# Interface edits in a minibinder against an archaeal TusA family sulfurtransferase

The binder covered a largely helical surface of an archaeal sulfurtransferase of the TusA family, where hydrophobic side chains lay among charged residues and beside a cysteine-bearing loop.

Target sequence: MSPLLIKTISLNGLKSGSILEVSEDPLMLTLNLLGYHCPVPVYETRKALVGMEKGTTLEVIADDAETKHDIPLLLDRIEARLISIVEDAGEIRFIIEKQ

Starting design, a 94-residue minibinder: GLDDVEAILEAVGFDDPDAEPPEWFKENVPPWFVKFFRELFDIFREMNPGFTMEDVDREEARRIVREALEAGESLEEIFRKIMRHILRVAFTLQ

Co-folded model of the target and the binder:
């Protein structure tokens, strides 16, 4: 029984606006999910893609290894295409095109 | 104990994902987590209309929760793990 500990541990990835960044490429948005764990990366990636215009690109940056499995599964279910996944030094970068 | 496992399964919506979460769940998680939980199930059903909780093996779900409780994991970690399992089942049923 540690109900008060849950109240102090938050899922920071649900805070609005602070994790979606606009890149210097006007057709690309960046979603920073470093430090967030499932199911937050799937939730935030879907949320970003739903709000994007067709043809724009979303860059997702994550460090949860489960995202390599979970994000492609999400993309099979929505109108978006995975362009690439590049993993380096524990950071995973997804490039996704809204379709 | 075993009633803790069943209580957690009930809270995540195994018997009825549309049911109001139990009071102990709402008392032990932030309000944004309750909203997130409800939104997540709406998303599952919109993206995979064929998904029902009958597709999730209940004994496997019990094992996941039981092992996390025995490891001393927080309720947030336990809920995250079981929601991840449900998500993966929902997205692979195509």
């Amino acid at each position: 029984m540690s109900p008060l500990l849950i109240k102090t541990i938050s899922l920071n990835g649900l805070k609005s606006g602070s994790i979606l960044e606009v890149s210097e490429d006007p057709l690309m948005l960046t979603l920073n999910l470093l430090g967030y764990h499932c199911p937050v990366p799937v939730y935030e990636t879907r949320k970003a893609l739903v709000g994007m215009e067709k043809g724009t690109t979303l860059e997702v940056i994550a460090d949860d290894a489960e995202t390599k499995h979970d994000i492609p599964l999400l993309l099979d279910r929505i109108e978006a295409r995975l362009i690439s996944i590049v993993e380096d030094a524990g950071e995973i970068r997804f490039i996704i095109e809204k379709q | 104990g075993l009633d803790d496992v069943e209580a957690i399964l009930e809270a995540v919506g195994f018997d009825d994902p549309d049911a109001e979460p139990p009071e102990w769940f709402k008392e032990n998680v932030p309000p944004w987590f309750v909203k997130f939980f409800r939104e997540l199930f709406d998303i599952f059903r919109e993206m995979n209309p064929g998904f029902t909780m009958e597709d999730v093996d209940r004994e496997e779900a019990r094992r996941i929760v039981r092992e996390a409780l025995e490891a001393g994991e927080s309720l947030e970690e336990i809920f995250r793990k079981i929601m991840r399992h449900i998500l993966r089942v929902a997205f692979t049923l195509q």

The binder met this surface mainly through helices 3 and 5. All structures and binding effects were computed rather than measured. Each mutant was made from the parent sequence, meaning the best design up to that point.

## 1. L75Y and Q94Y

With L75Y and Q94Y in place, the binder was predicted to bind the target worse. Binder Leu75, in helix 5, had made no stable contact, and the terminal Gln94 had only grazed target Arg77. The mutant could not be placed reliably on the target, so its contacts offered no explanation. Neither edit was kept.

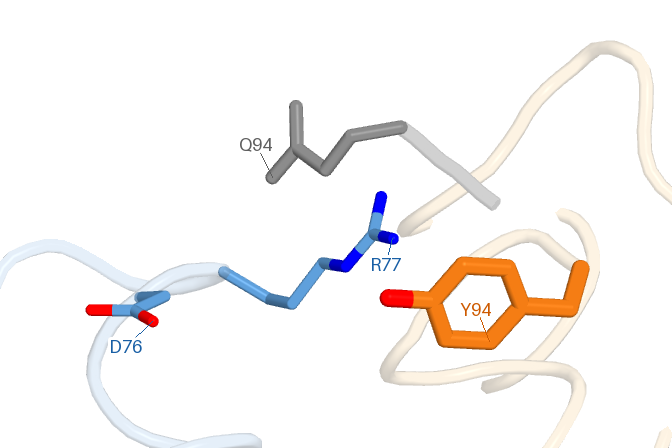
Q94Y overlaid on the parent's pose near target Asp76 and Arg77, with the old side chain gray, the new one orange and target residues blue. The close-ups each come from a single predicted structure, whose polar contacts are dashed; the text follows the consensus of the predictions, so the two can differ.

## 2. N28Y, L40E and R88N

Where N28Y, L40E and R88N were made, predicted affinity fell sharply. Binder Leu40 had rested against target Pro39, and binder Arg88 had formed salt bridges with target Glu66 and Asp70, while Asn28 in helix 2 had no persistent contact. No dependable binding mode emerged. Placing a charge at a hydrophobic contact and removing salt bridges were both plausible causes, and all three edits were dropped.

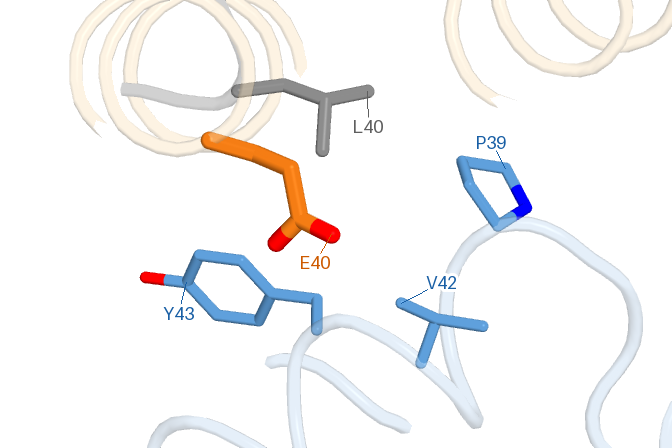
L40E overlaid on the parent's pose, with target Pro39, Val42 and Tyr43.

## 3. R84K

Compared with the parent sequence, R84K was predicted to bind about equally well. Like the arginine, lysine at this helix 5 position lay against target Cys38 and Glu66, and it added a salt bridge to Glu66. Elsewhere, the binder gained contact with target Pro39 and lost some with Arg77 and Ile78. Either long, positive side chain appeared to serve, and the arginine stayed.

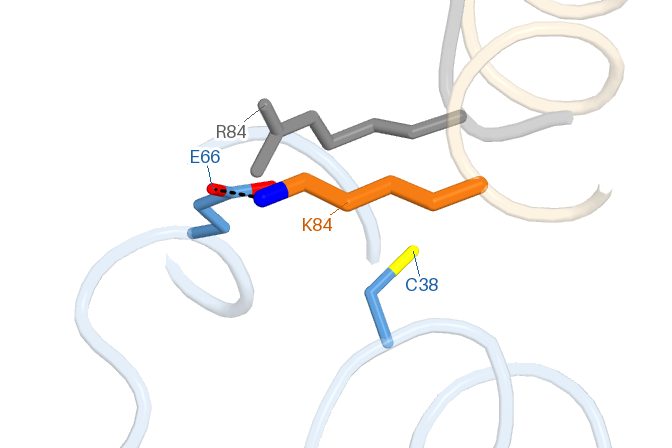
R84K beside target Cys38 and Glu66.

## 4. L75M and F91L

L75M and F91L, both in helix 5, favored binding in the model. Binder Phe91 had touched target Val42, Leu73 and Leu74. The smaller leucine retained Leu73 and a backbone hydrogen bond to target Arg77, while binder Arg84 gained a salt bridge to target Glu66. Position 75 remained out of contact. Leucine may have let the helix settle more comfortably, although neither edit was tested alone. This mutant became the parent sequence.

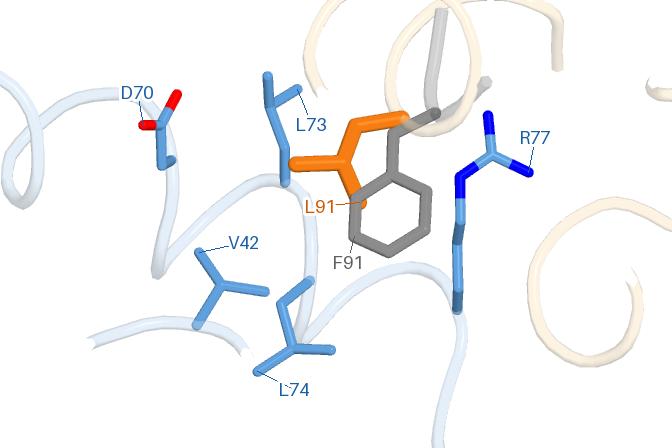
F91L among target Val42, Asp70, Leu73, Leu74 and Arg77.

## 5. E77D and R84Y

With E77D and R84Y in place, the binder was expected to bind far worse. Binder Glu77, in helix 5, had no lasting contact, whereas Arg84 had touched target Cys38 and paired with Glu66. A rigid aromatic ring may have fitted poorly there, but the modelled complex was too uncertain to show this or to clear E77D. Both edits were discarded.

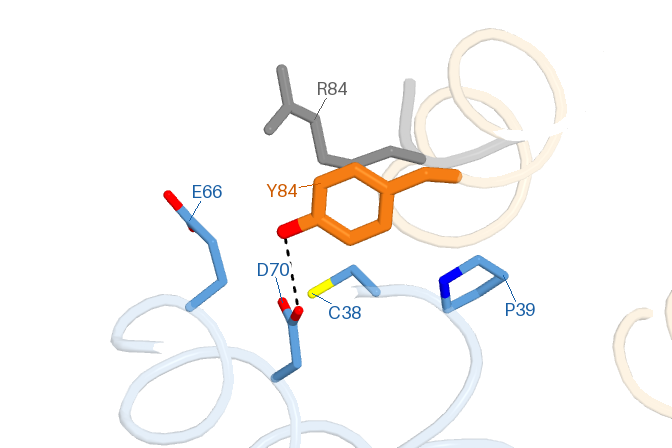
R84Y with target Cys38, Pro39, Glu66 and Asp70.

## 6. F37R, I43F and R80H

Where F37R, I43F and R80H were made, computed affinity climbed. In helix 3, binder Phe43 kept the isoleucine's contacts with target Tyr43 and Arg46 and also reached Val42 and Leu74, suggesting that the ring filled this hydrophobic patch more fully. In helix 5, His80 preserved a hydrogen bond to the backbone of target Cys38 but gave up the arginine's packing against His37 and Cys38.

Binder position 37 stayed off the target. The pose shifted, and binder Phe36 lost contact with target Pro39, further complicating the assignment of credit. All three edits were carried forward.

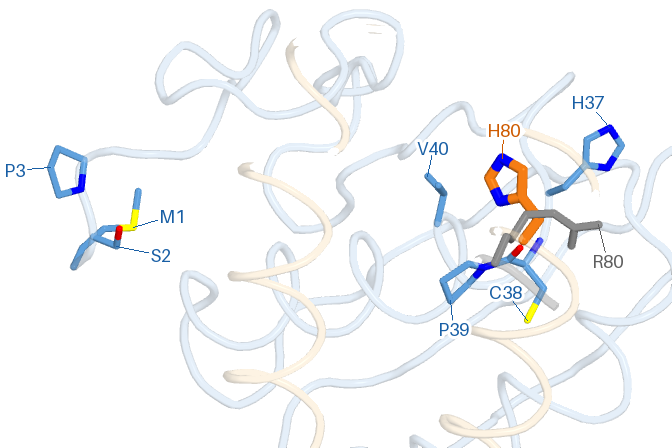
R80H near target His37, Cys38, Pro39, Val40 and the target's N-terminal residues.

## 7. W32R

Compared with the parent sequence, W32R was predicted to bind better. Binder Trp32, in helix 3, had by now only brushed target Gly13 and Lys15, and the arginine made no consistent contact. Binder Arg88 gained packing against target Asp70, and binder His80 traded its hydrogen bond for contact with target Pro39. A polar residue may have suited a position that had left the interface, though direct contacts did not explain the gain. The edit was kept.

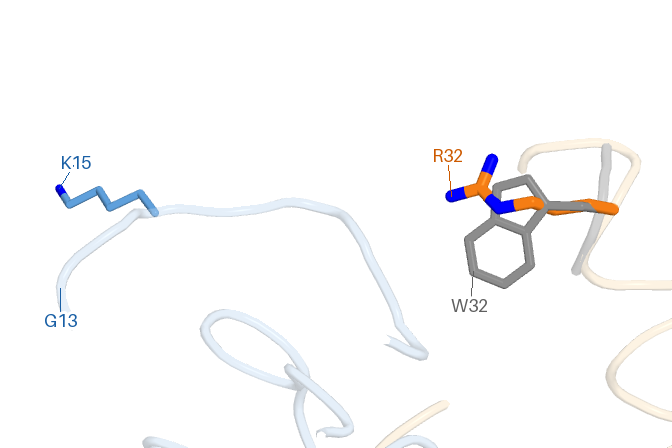
W32R near target Gly13 and Lys15.

## 8. N48V and R88P

N48V and R88P strongly disfavored binding in the model. Binder Pro88 lost the salt bridges to target Glu66 and Asp70, and Val48, in the loop after helix 3, only skimmed target Arg77, against which the asparagine had rested. Proline also lacks the amide hydrogen that a helix uses, so it may have disturbed helix 5 as well as removing a charge. The parent sequence was unchanged.

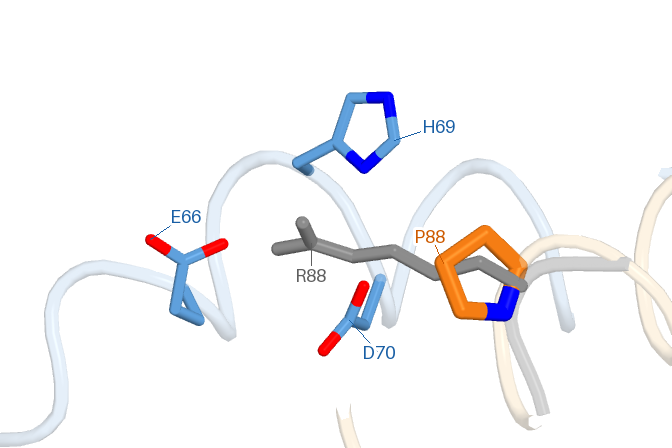
R88P opposite target Glu66, His69 and Asp70.

## 9. F43I and R88Y

With F43I and R88Y in place, the binder was predicted to bind much worse. Binder Ile43 touched only target Tyr43, leaving Val42, Arg46 and Leu74. Binder Tyr88 leaned on target Leu73 but could not replace the arginine's salt bridges. A new bridge from binder Arg84 to target Asp70 apparently failed to offset these losses, and neither edit was retained.

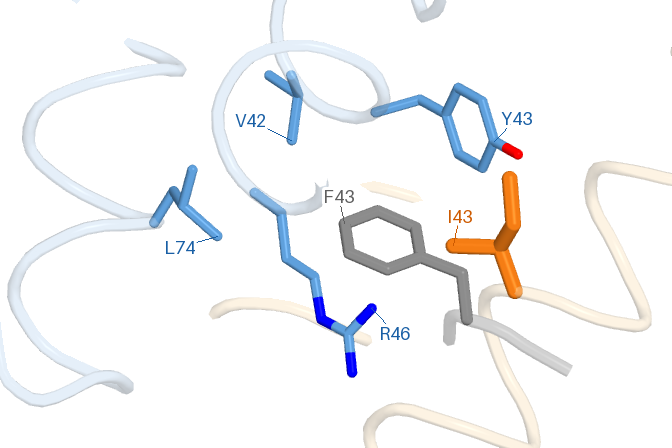
F43I facing target Val42, Tyr43, Arg46 and Leu74.

## 10. F36L and R84A

Where F36L and R84A were made, predicted affinity rose. Binder Leu36, in helix 3, held on to target Val40 but no longer reached Tyr43. Binder Ala84 kept target Cys38 but not Glu66, and binder His80 moved from target Pro39 to His37. The contacts alone did not account for the improvement, although smaller side chains may have eased the fit. Both edits entered the parent sequence.

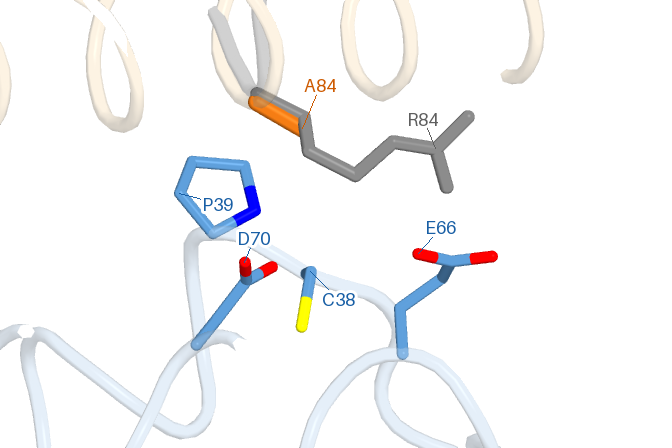
R84A with target Cys38, Pro39, Glu66 and Asp70.

## 11. L36T and E39D

Compared with the parent sequence, the mutant carrying L36T and E39D bound far worse in the model. Binder Thr36 lost the leucine's contact with target Val40. Binder Glu39 had lain against target Tyr43 and hydrogen-bonded to it, whereas aspartate, with the same charge but one less methylene, scarcely reached it. Both replacements seemed too short for this stretch of helix 3, and both were dropped.

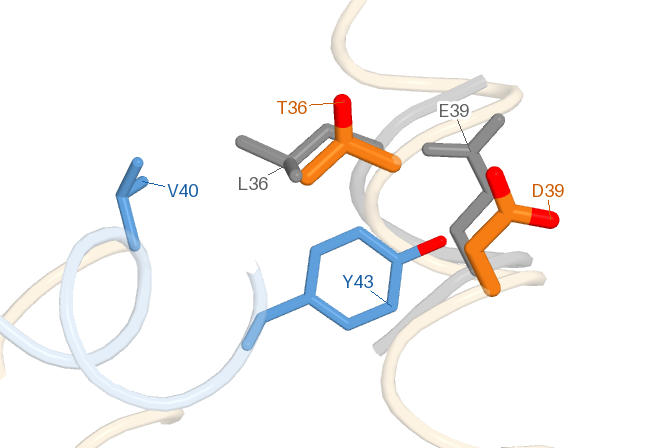
L36T and E39D beside target Val40 and Tyr43.

## 12. H80R

H80R, a reversion in helix 5, strongly disfavored predicted binding. The arginine maintained contact with target His37 and added a hydrogen bond to the Cys38 backbone, but binder Leu36 lost target Val40. The compact histidine may have allowed better seating beside this target loop, outweighing an extra hydrogen bond. This single edit supported His80 in its own right, and the histidine stayed.

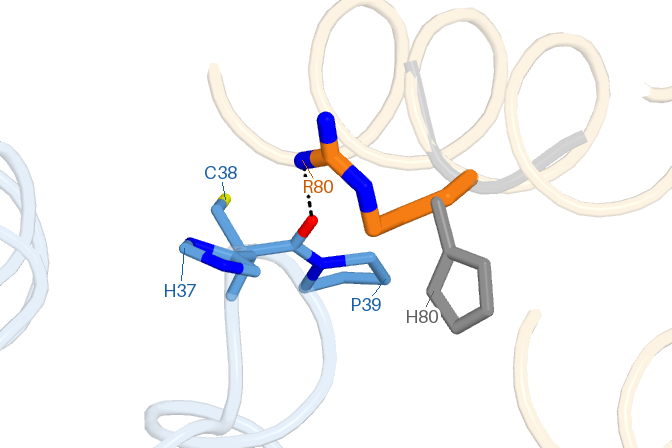
H80R with target His37, Cys38 and Pro39, the parent binder overlaid on the mutant's pose.

## 13. N48G

With N48G in place, the binder was expected to bind about the same. Asn48 had rested against target Arg77, which glycine hardly touched. This side-chain contact from the binder's loop therefore appeared to contribute little. The edit was not adopted.

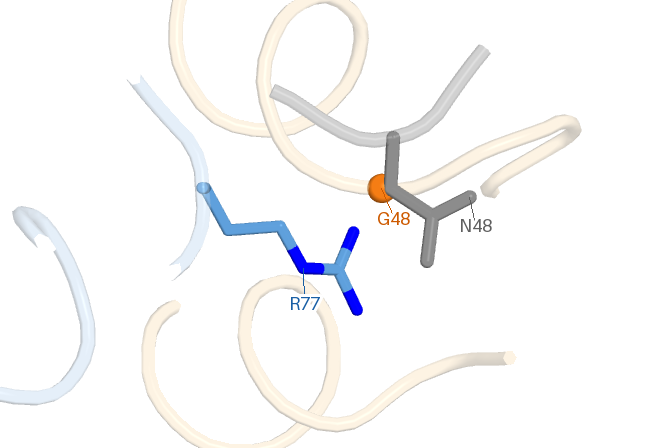
N48G next to target Arg77.

## 14. D3G and A84R

Where D3G and A84R were made, computed affinity was essentially preserved. Binder position 3, in a loop, had no stable contact in either form. The restored Arg84 reached target Glu66 as well as Cys38, with no evident benefit. This hinted that F36L had driven the gain in mutant 10, although it was never tested alone. The parent sequence was retained.

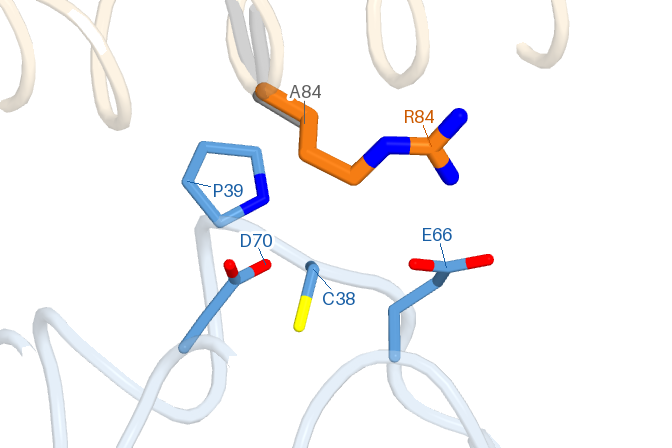
A84R with target Cys38, Pro39, Glu66 and Asp70.

## 15. F43W

Compared with the parent sequence, F43W was predicted to bind far worse. Tryptophan met the same target residues as phenylalanine: Val42, Tyr43, Arg46 and Leu74. However, binder Met47 lost target Arg46 and Ile78, and binder Leu36 moved from target Val40 to Tyr43. The larger ring probably displaced its neighbors, at a cost that new hydrogen bonds to target Arg77 did not repay. The edit was rejected.

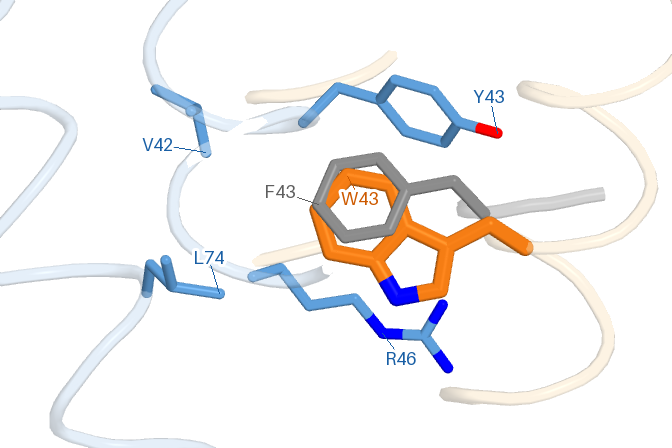
F43W facing target Val42, Tyr43, Arg46 and Leu74.

## 16. F43L

F43L, at the same helix 3 position, strongly disfavored binding in the model. Leucine retained target Tyr43 and Arg46 but fell short of Val42 and Leu74, and binder Leu36 and Met47 again lost contacts. With both a larger and a smaller residue faring poorly, the site appeared to select for shape as well as hydrophobicity. Phe43 was kept.

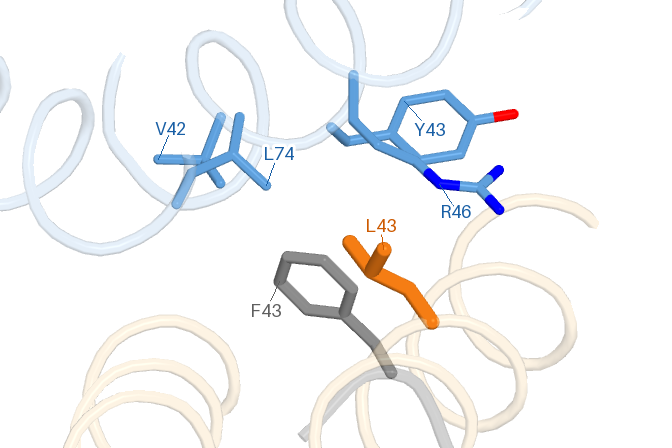
F43L facing target Val42, Tyr43, Arg46 and Leu74.

## The best design and the target's preferences

Mutant 10 was the best overall. It carried W32R, F36L, F37R, I43F, L75M, R80H, R84A and F91L, had a confidently modelled interface, and was predicted to bind far better than the starting design.

Final sequence: GLDDVEAILEAVGFDDPDAEPPEWFKENVPPRFVKLRRELFDFFREMNPGFTMEDVDREEARRIVREALEAGESMEEIFHKIMAHILRVALTLQ

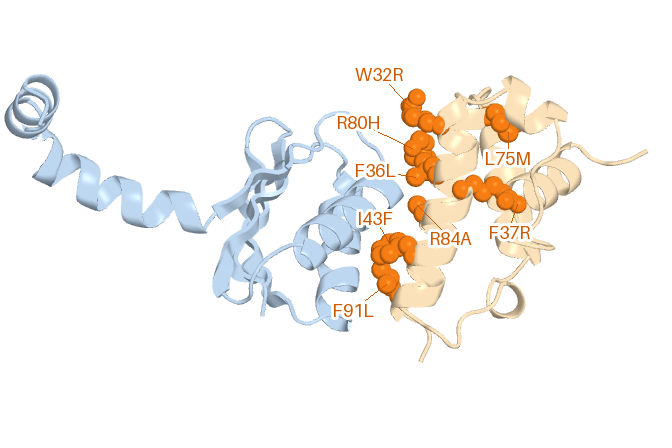
The final complex, with the target pale blue, the binder pale orange and side chains that differ from the start as orange spheres.

On binder helix 3, the predictions most clearly favored phenylalanine at position 43, spanning target Val42, Tyr43, Arg46 and Leu74. Paired edits also supported a medium-sized hydrophobic residue, leucine, at position 36 against target Val40, and a glutamate at 39 long enough to hydrogen-bond to target Tyr43. Binder Leu40 and Met47 added hydrophobic contact and binder Glu46 paired with target Arg46, though none was varied alone.

On helix 5, the predictions favored histidine over arginine at position 80, beside target His37. Combined edits pointed to arginine at 88, bridging target Glu66 and Asp70, and leucine at 91, against target Leu73 and Leu74. Binder position 84 tolerated alanine, lysine or arginine, position 48 tolerated glycine, and position 32 did better with arginine than with tryptophan.

The clearest changes to avoid were tryptophan or leucine at binder position 43 and arginine at 80. With less certainty, because other edits accompanied them, the predictions also disfavored replacing Arg88, introducing a charge at 40 or a tyrosine at 84, and using short polar side chains at 36 and 39.